Side-chain changes in a minibinder designed against pyroglutamyl-peptidase I

The target was pyroglutamyl-peptidase I from Sordariomycetes, with the sequence: MGSRSPLQRHEPSSDDEFNVLVTGFGSAQPFKDTYPKNPSWEIAASLPEYLPLANPHNPDQRSRPKLPPVRIYVHPAPIRVSYRTVRAIVPKLWAGTATREDSDSDRDVPLDSPVHRTPNREANGPTPATRIDIVVHIGMAGPRHTYQVEMLGHRDGYAMSDVDGKMLGDDSPNPETGRRPCDEDDWAWKGTPNHLVTDVDIKDVHRRWMELLPGSVPLILSTDPGRYLCDFIYFSSLAYLYRREERRRVVFLHVPCDPDEKMLQKGRQVALGLIQALVESHAVKKKLEEVEP

The starting design was an 80-residue minibinder with the sequence: MDDEELKERIKDEDEIDALMNQIRKRVGKKFIPSPQGVEEYLAEEEGIKPPFGYDFNLSELSKKELEELKAFLRKILAAQ

Predicted structure:
């Protein structure tokens, strides 16, 4: 019997894996008793490093498309509900250089909170060499019980102050120069239209998502992310890709605001189902392009 | 929703946003340019409940409801 290497199976590389990056938000009203944690962060932080091979809500897995290993990266801190924070972090998320500190979430969270310690995530974050195949931004909807995937994000109409009391201010003239930030050559959204649609085939994804989850779970396609920080981060990612002439491979998932443990467990399954639907839709489309030259 | 239906909905929603922002310019910070802000304005200024429930996002409004909302917002602008 011949000698064998300790590694009998081929270890997947980033090129052989489908890489998903997920984000969640911090509190929209820090230190309020009603919402001490944001469900979007709790759900994001609960996601496994790899999409599970079995889905307990769809026992007929053998009928679904074969998928590569799906690696799930979670940005290791809840992103502060702040225009400045979001505008600064989004390019870093896509470049693979974002850090926990870029989330600016520590100001309102006790140092011994679990949000400051996410050891399963810190060692395995994306790097500049990581190909990010899709980003899923997760955010909290108001007092609804629906899960919504947003088809588009908006550039204009941000009329609400963030958690720091700051307005976006892109259309507010500088008093000394009379120039608005949105008129400057270095404006982050220079050249973008007033809305951007995801390039993900969201109708196909929605159909697959409904097949993967119990019929009692309300799964909605939406065109109205709300023109606040959820809309803002979504448009920021869409705009980043648009300006680079890249496929707008990003979606936004709104989740209910209820932080109850049963609701968070449901939200975890809903997010995993969405990720599977995204990867299935991508894999089927890629295979068709290879067969139909 | 097909591509033409999506384009029409985006156009309708952009028009509604523009009308709401015009109202905000005239009324000030009191008016929040959102479905919730429209609902609150109706309660304060008209003393009526909204007939089609703006407390969800615009995506849940039918084409007829979107047209009714546009007409309502135009009436508000004309009265300012």
């Amino acid at each position: 019997m011949g000698s064998r290497s300790p590694l009998q199976r081929h270890e997947p590389s980033s090129d052989d894996e489908f890489n998903v990056l997920v984000t969640g938000f911090g509190s929209a009203q820090p230190f309020k008793d009603t919402y001490p944690k944001n469900p979007s962060w709790e759900i994001a932080a609960s996601l496994p490093e790899y999409l599970p091979l079995a889905n307990p809500h769809n026992p007929d897995q053998r009928s679904r498309p074969k998928l590569p290993p799906v690696r799930i990266y979670v940005h290791p801190a809840p992103i502060r509900v702040s225009y400045r924070t979001v505008r600064a972090i989004v390019p870093k998320l896509w470049a693979g250089t974002a850090t926990r500190e870029d989330s600016d979430s520590d100001r309102d969270v006790p140092l011994d909170s679990p949000v400051h310690r996410t050891p399963n995530r810190e060692a395995n974050g994306p790097t500049p060499a990581t190909r990010i195949d899709i980003v899923v931004h997760i955010g909290m909807a108001g007092p609804r019980h629906t899960y919504q995937v947003e088809m588009l994000g908006h550039r204009d109409g941000y009329a609400m102050s963030d958690v720091d009391g700051k307005m976006l201010g892109d259309d507010s003239p500088n008093p000394e120069t009379g120039r608005r930030p949105c008129d400057e050559d270095d404006w982050a959204w220079k050249g973008t239209p007033n809305h951007l649609v995801t390039d993900v085939d969201i109708k196909d994804v929605h159909r697959r998502w409904m097949e993967l989850l119990p019929g009692s779970v309300p799964l909605i396609l939406s065109t109205d992310p709300g023109r606040y920080l959820c809309d803002f981060i979504y448009f920021s990612s869409l705009a980043y890709l648009y300006r680079r002439e890249e496929r707008r491979r990003v979606v936004f998932l709104h989740v209910p605001c209820d932080p109850d443990e049963k609701m968070l467990q449901k939200g975890r399954q809903v997010a995993l189902g969405l990720i599977q639907a995204l990867v299935e839709s991508h894999a089927v489309k890629k295979k068709l392009e290879e067969v139909e030259p | 929703m097909d591509d033409e239906e999506l384009k029409e909905r985006i156009k309708d929603e952009d028009e509604i946003d523009a009308l709401m922002n015009q109202i905000r310019k005239r009324v000030g910070k009191k008016f929040i340019p959102s479905p919730q802000g429209v609902e609150e304005y109706l309660a304060e200024e008209e003393g009526i409940k909204p007939p089609f429930g703006y407390d969800f996002n615009l995506s849940e409004l039918s084409k007829k409801e979107l047209e009714e909302l546009k007409a309502f917002l135009r009436k508000i602008l004309a009265a300012q």

Every structure and binding outcome described here was predicted by computation, and none was measured.

The first design made the change I10S in the binder's first helix, where isoleucine lay against target L152 and H195. Relative to the starting design, I10S was predicted to bind worse. The variant could not be placed reliably on the target. Serine is small and polar, and presumably could not cover the surface that isoleucine had buried. The starting design remained the incumbent, the best so far and the basis for the next change.

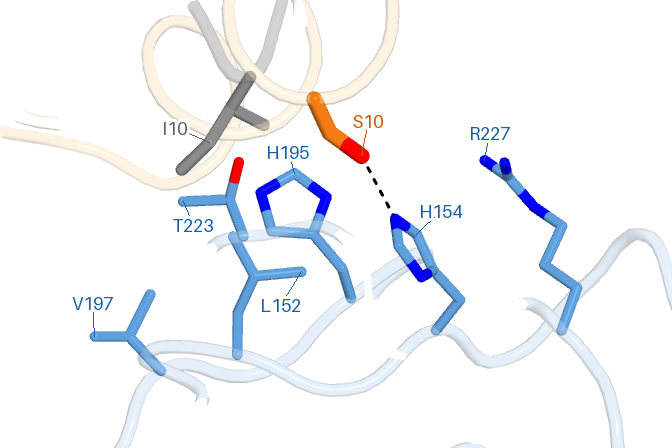
I10S is shown near target L152 and H195, with the old side chain in gray, the new one in orange and target residues in blue. These views use one predicted model apiece and draw its polar contacts as dashes; the description keeps to bonds found in a majority of the models.

K7E reversed a charge in the same helix, at a lysine with no persistent target contact. The change left the design a stronger binder in the prediction, and it was kept. The glutamate made no lasting contact either, so direct interactions did not explain the gain.

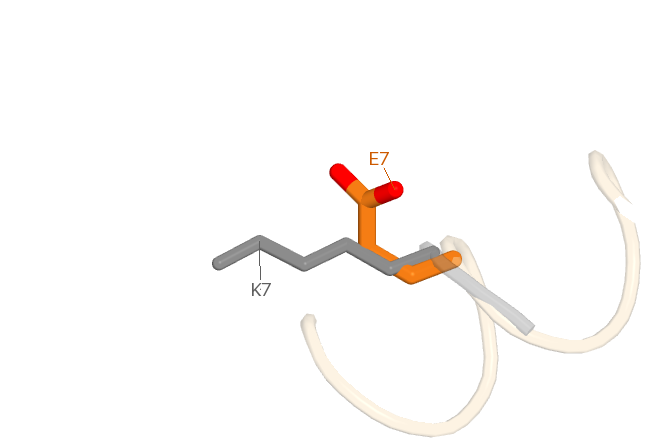
K7E is shown with no target residue near enough to draw.

N57Y replaced a binder loop asparagine that rested against target R144 and D224 and hydrogen-bonded to the D224 backbone. Modeling suggested that it greatly loosened binding compared with the incumbent, and it was discarded. No dependable binding arrangement emerged. The aromatic ring may have been too large for a site suited to a compact amide.

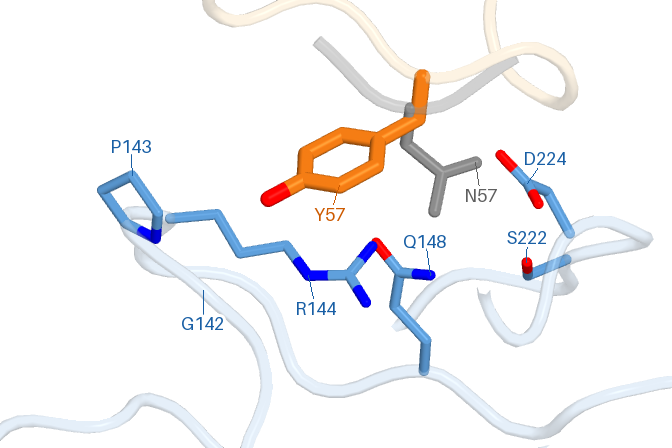
N57Y is shown among target R144, Q148, S222 and D224.

M1H altered the binder's first residue, whose backbone formed a hydrogen bond to target K203. Predicted affinity was diminished versus the incumbent, so methionine stayed. The variant's position on the target was uncertain, and because histidine offers the same backbone groups, the original contact did not account for the loss.

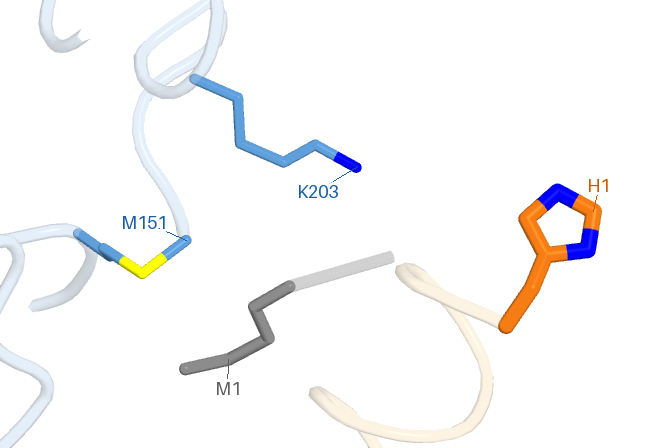
M1H is shown near target M151 and K203, with the variant laid onto the earlier design's pose.

E13V placed valine in the first helix, where glutamate had hydrogen-bonded to target T223. Relative to the incumbent, this design was expected to bind worse, and it was set aside. It yielded no well-defined complex. Valine's side chain cannot form hydrogen bonds and its branched shape suits helices poorly, either of which could have contributed.

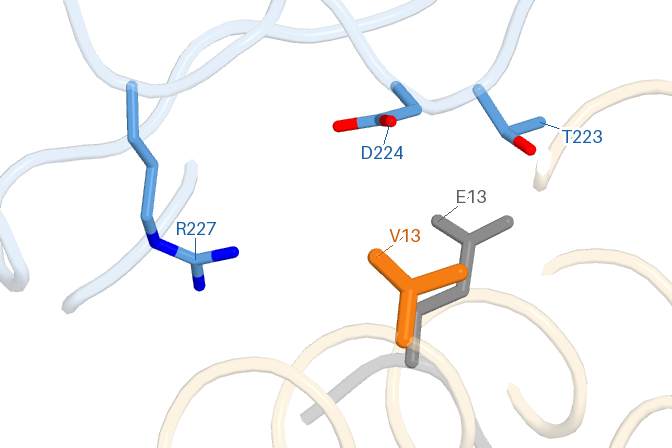
E13V is shown beside target T223, D224 and R227.

N57D returned to the binder asparagine that touched target R144 and D224 and bonded to the latter's backbone. The change left a far weaker predicted binder than the incumbent and was rejected. Again, no trustworthy pose was found. Aspartate is nearly the size of asparagine, so bulk alone could not explain both results at this position. The site probably favored a small neutral side chain able to donate a hydrogen bond, whereas a carboxylate could be repelled by target D224.

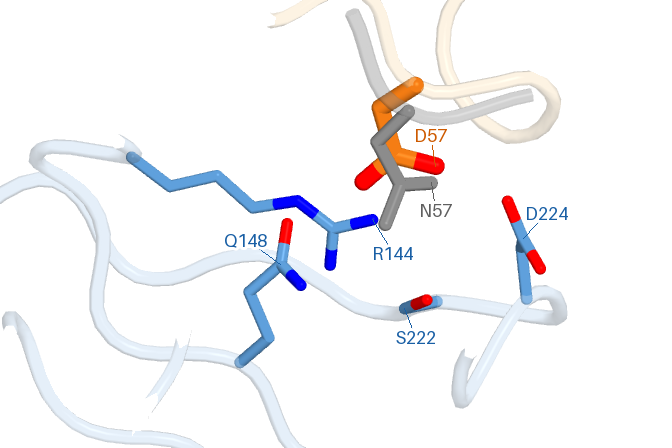
N57D is shown with target R144, Q148, S222 and D224.

D14Q neutralized an aspartate in the first helix that formed a salt bridge with target R227. The calculations suggested a large loosening of binding, and the incumbent stood. The variant had no clear placement on the target. Loss of the charge pair was a likely cause, since glutamine can hydrogen-bond to arginine but cannot balance its charge.

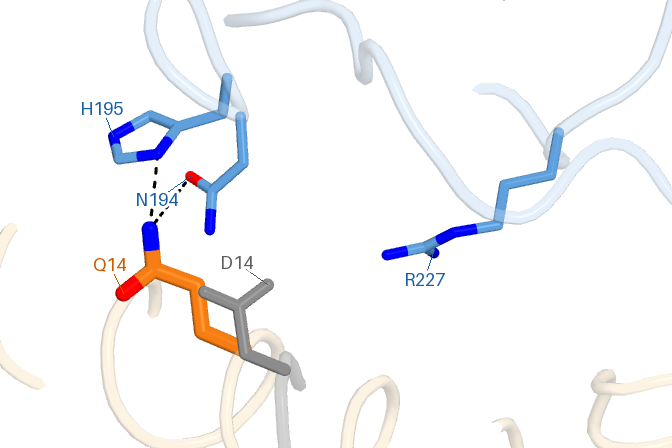
D14Q is shown near target N194, H195 and R227.

E13Q exchanged the binder glutamate bonded to target T223 for the corresponding amide. Computed affinity improved over the incumbent, and E13Q was carried forward with K7E. Glutamine preserved the bond to T223. Elsewhere, binder N57 gained a hydrogen bond to target Q148, while binder P33 lost contact with target A159. Valine had also removed the charge here, so the benefit plausibly came from keeping the hydrogen bond while shedding a negative charge near target D224.

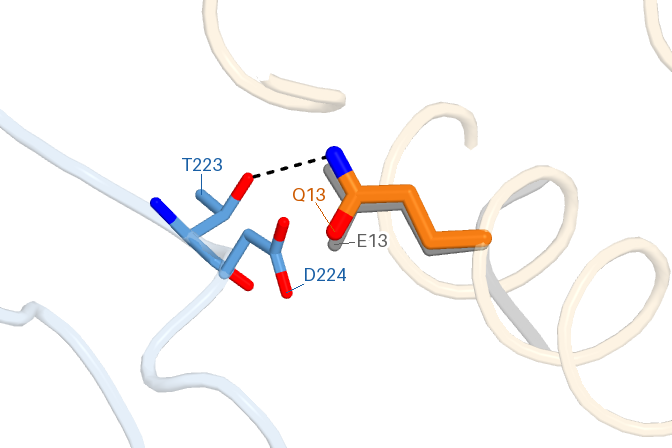
E13Q is shown beside target T223 and D224.

E60Q made the same exchange in a binder loop, at a glutamate that only grazed target T146 and I220. Relative to the incumbent, it was predicted to bind better, and it was adopted. The glutamine settled against I220, and binder D55 came into contact with target R144. A neutral amide is less costly to withdraw from water than a carboxylate, which may have let it lie closer to the nonpolar isoleucine.

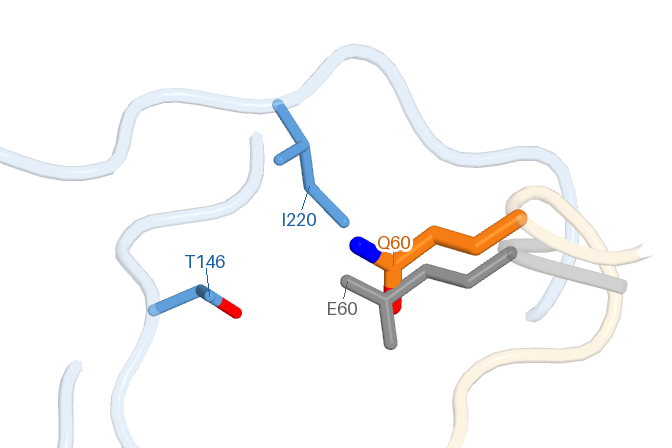
E60Q is shown next to target T146 and I220.

K30D reversed the charge of a binder loop lysine that had no stable partner on the target. The change left the design a weaker binder by prediction, and it was dropped. Aspartate found no partner either, while contacts were lost between binder I32 and target M160 and between binder D55 and target R144. The effect was perhaps indirect, acting through the shape of the loop that carried I32.

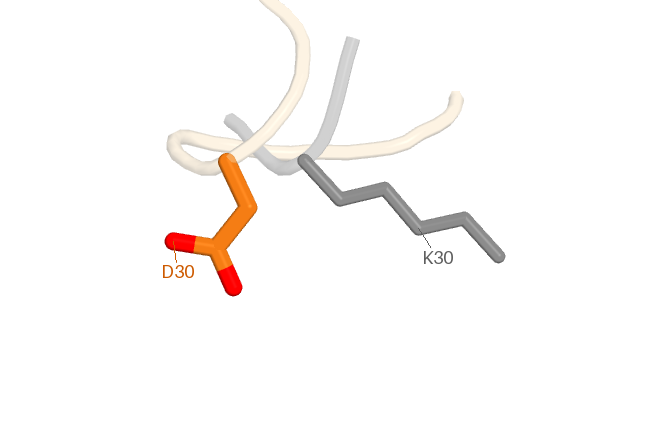
K30D is shown without target residues, none being close enough to draw.

S59A removed the hydroxyl from a binder loop serine that sat against target S222 and hydrogen-bonded to target T223 and to the backbone of T223 and D224. Modeling indicated much looser binding than for the incumbent, so serine was retained. The variant could not be positioned with confidence. Since the two residues differ only by the hydroxyl, its hydrogen bonds probably anchored this loop to the target.

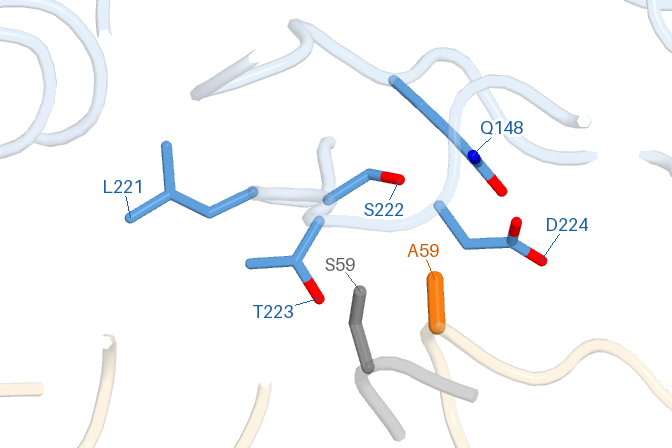
S59A is shown against target S222, T223 and D224.

D55A trimmed a binder loop aspartate that leaned on target P143 and R144. Predicted affinity stayed about level with that of the incumbent, which was not replaced. Alanine made no consistent contact with the target. The aspartate's contacts therefore seemed to contribute little, despite the neighboring positive charge.

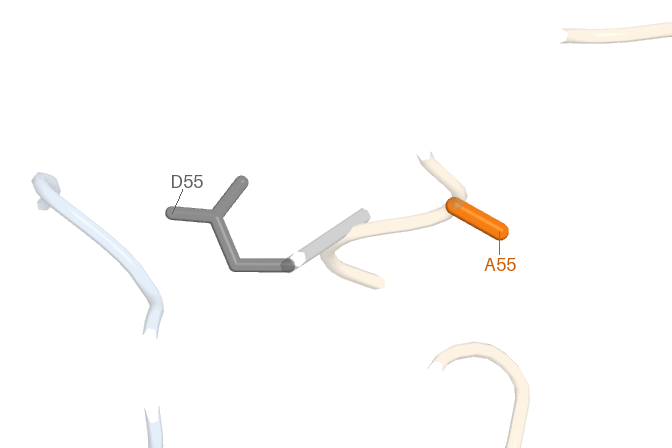
D55A is shown with the old binder laid onto the new pose and no target residue close enough to draw.

I32L replaced the binder loop isoleucine that touched target M160 with its isomer. Relative to the incumbent, the design was expected to bind worse and was not kept. Leucine only brushed M160, and binder D55 lost contact with target R144. As D55A had suggested that this latter contact was dispensable, a poorer fit of the differently branched side chain against M160 was the likelier cause.

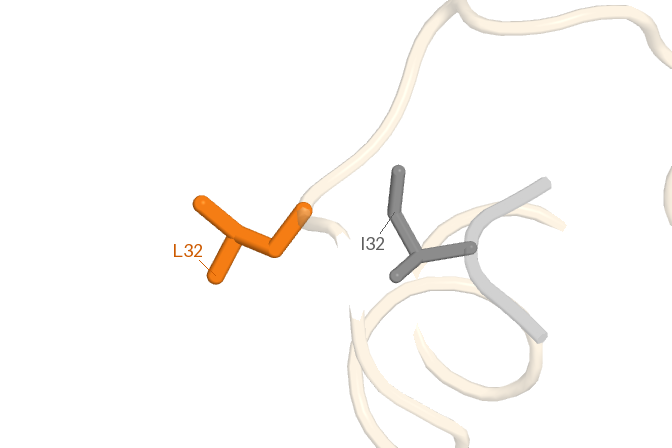
I32L is shown with the old binder laid onto the new pose and no target residue within drawing distance.

D14E lengthened the binder side chain paired with target R227 by one methylene group while preserving its charge. The change left a much weaker predicted binder, and aspartate stayed. No reliable complex was obtained. Taken with D14Q, this suggested that negative charge was not sufficient, and that the site needed the shorter reach of aspartate, which both replacements exceeded.

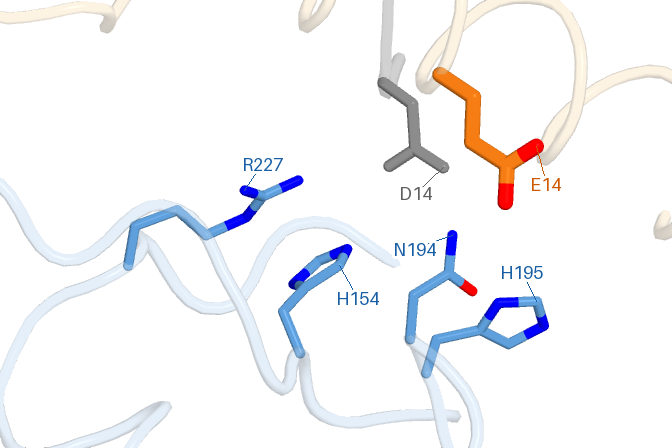
D14E is shown among target H154, N194, H195 and R227.

I32M put a longer, unbranched side chain where binder I32 met target M160. The modeled complex suggested looser binding than for the incumbent, and the change was discarded. The new methionine held no steady contact with the target. Binder Q13 moved against target T223, while binder D55 again parted from target R144. As with leucine, nonpolar character alone appeared unable to substitute for the shape of isoleucine.

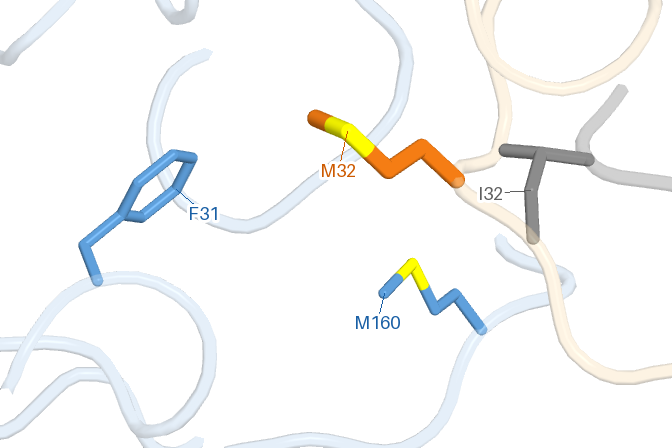
I32M is shown near target F31 and M160.

D17Y introduced an aromatic ring into the first helix, replacing an aspartate that lay against target R227 and formed a salt bridge with it. Computed affinity improved, and this design became the incumbent. Tyrosine hydrogen-bonded to target D224 and spread across D224, G226 and R227, while binder N21 gained a hydrogen bond to the backbone of target G157. In exchange, binder N57 lost its bond to target S222 and its packing against D224, and the binder L58 backbone lost its bond to D224. The ring's broader coverage and the new hydrogen bonds apparently outweighed these losses, perhaps because binder D14 still supplied a countercharge to R227.

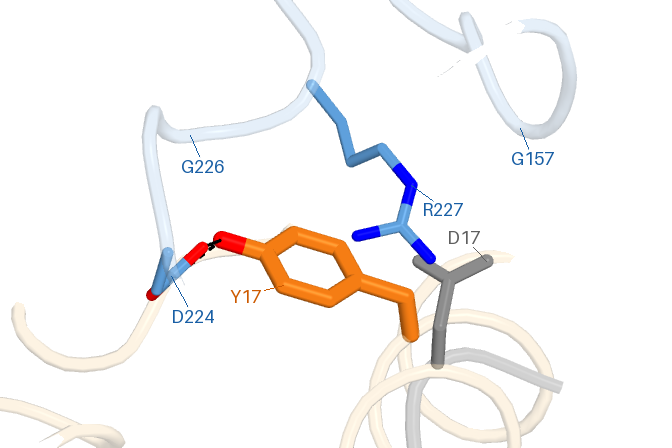
D17Y is shown with target G157, D224, G226 and R227.

I32P placed proline at the binder loop position where isoleucine by then contacted both F31 and M160 of the target. Relative to the incumbent, it was predicted to bind far worse and was rejected. Proline scarcely reached M160, and binder N21 lost its bond to target G157. Binder N57 and L58 recovered their bonds to target S222 and D224, and binder Q13 pressed against target T223, but these did not compensate. Proline probably both removed useful packing and constrained the loop backbone.

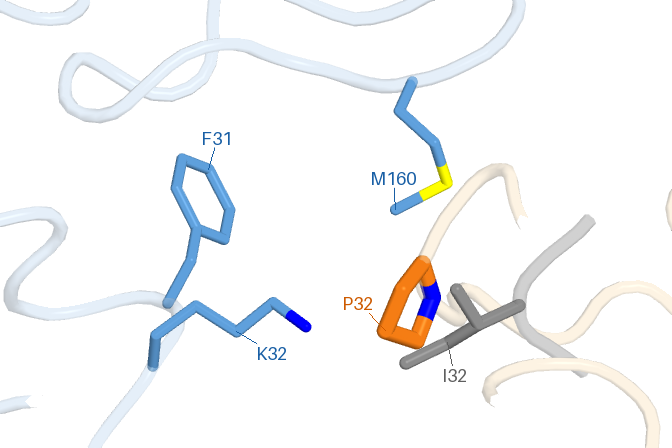
I32P is shown beside target F31, K32 and M160.

The best design overall thus combined K7E, E13Q, D17Y and E60Q. It was predicted to bind far better than the starting design, and its interface was modeled with confidence. Its sequence was: MDDEELEERIKDQDEIYALMNQIRKRVGKKFIPSPQGVEEYLAEEEGIKPPFGYDFNLSQLSKKELEELKAFLRKILAAQ

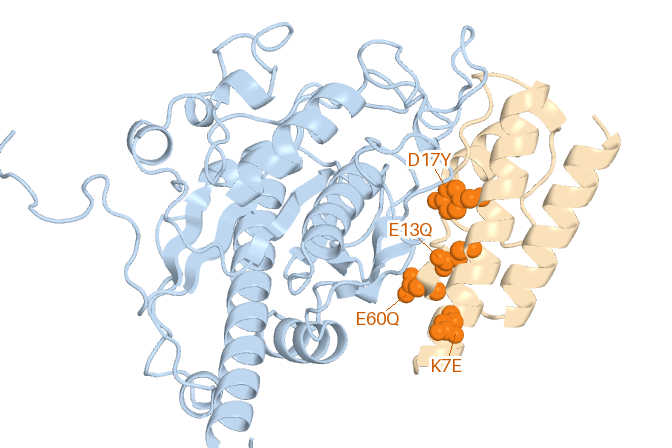
The whole final complex is shown with the target in pale blue, the binder in pale orange and the side chains that differ from the start as orange spheres.

The predictions favored a binder that engaged the target segment from S222 to R227 with both its first helix and a loop. On the helix, they preferred nonpolar I10 against target L152 and H195, a neutral hydrogen-bonding glutamine at position 13 for target T223, the short acid D14 for target R227, and tyrosine at position 17 across target D224, G226 and R227. In the loop, they preferred the hydroxyl of S59 for target S222 to D224 and the compact amide of N57, which ended bonded to target Q148. In a separate loop, isoleucine at binder position 32 met target F31 and M160 and outperformed every replacement tried. Binder M1, E7 and Q60 were also favored, although E7 and Q60 were not among the final interface contacts, while the side chain of binder D55 appeared dispensable.

The predictions weighed most heavily against lengthening binder D14 with or without its charge, putting an acid or an aromatic ring at position 57, removing the hydroxyl at 59 and placing proline at 32. They also disfavored serine at 10, valine at 13 and aspartate at 30. Chemical similarity offered little protection at the sensitive positions, where length, branching and hydrogen-bonding ability all appeared to matter.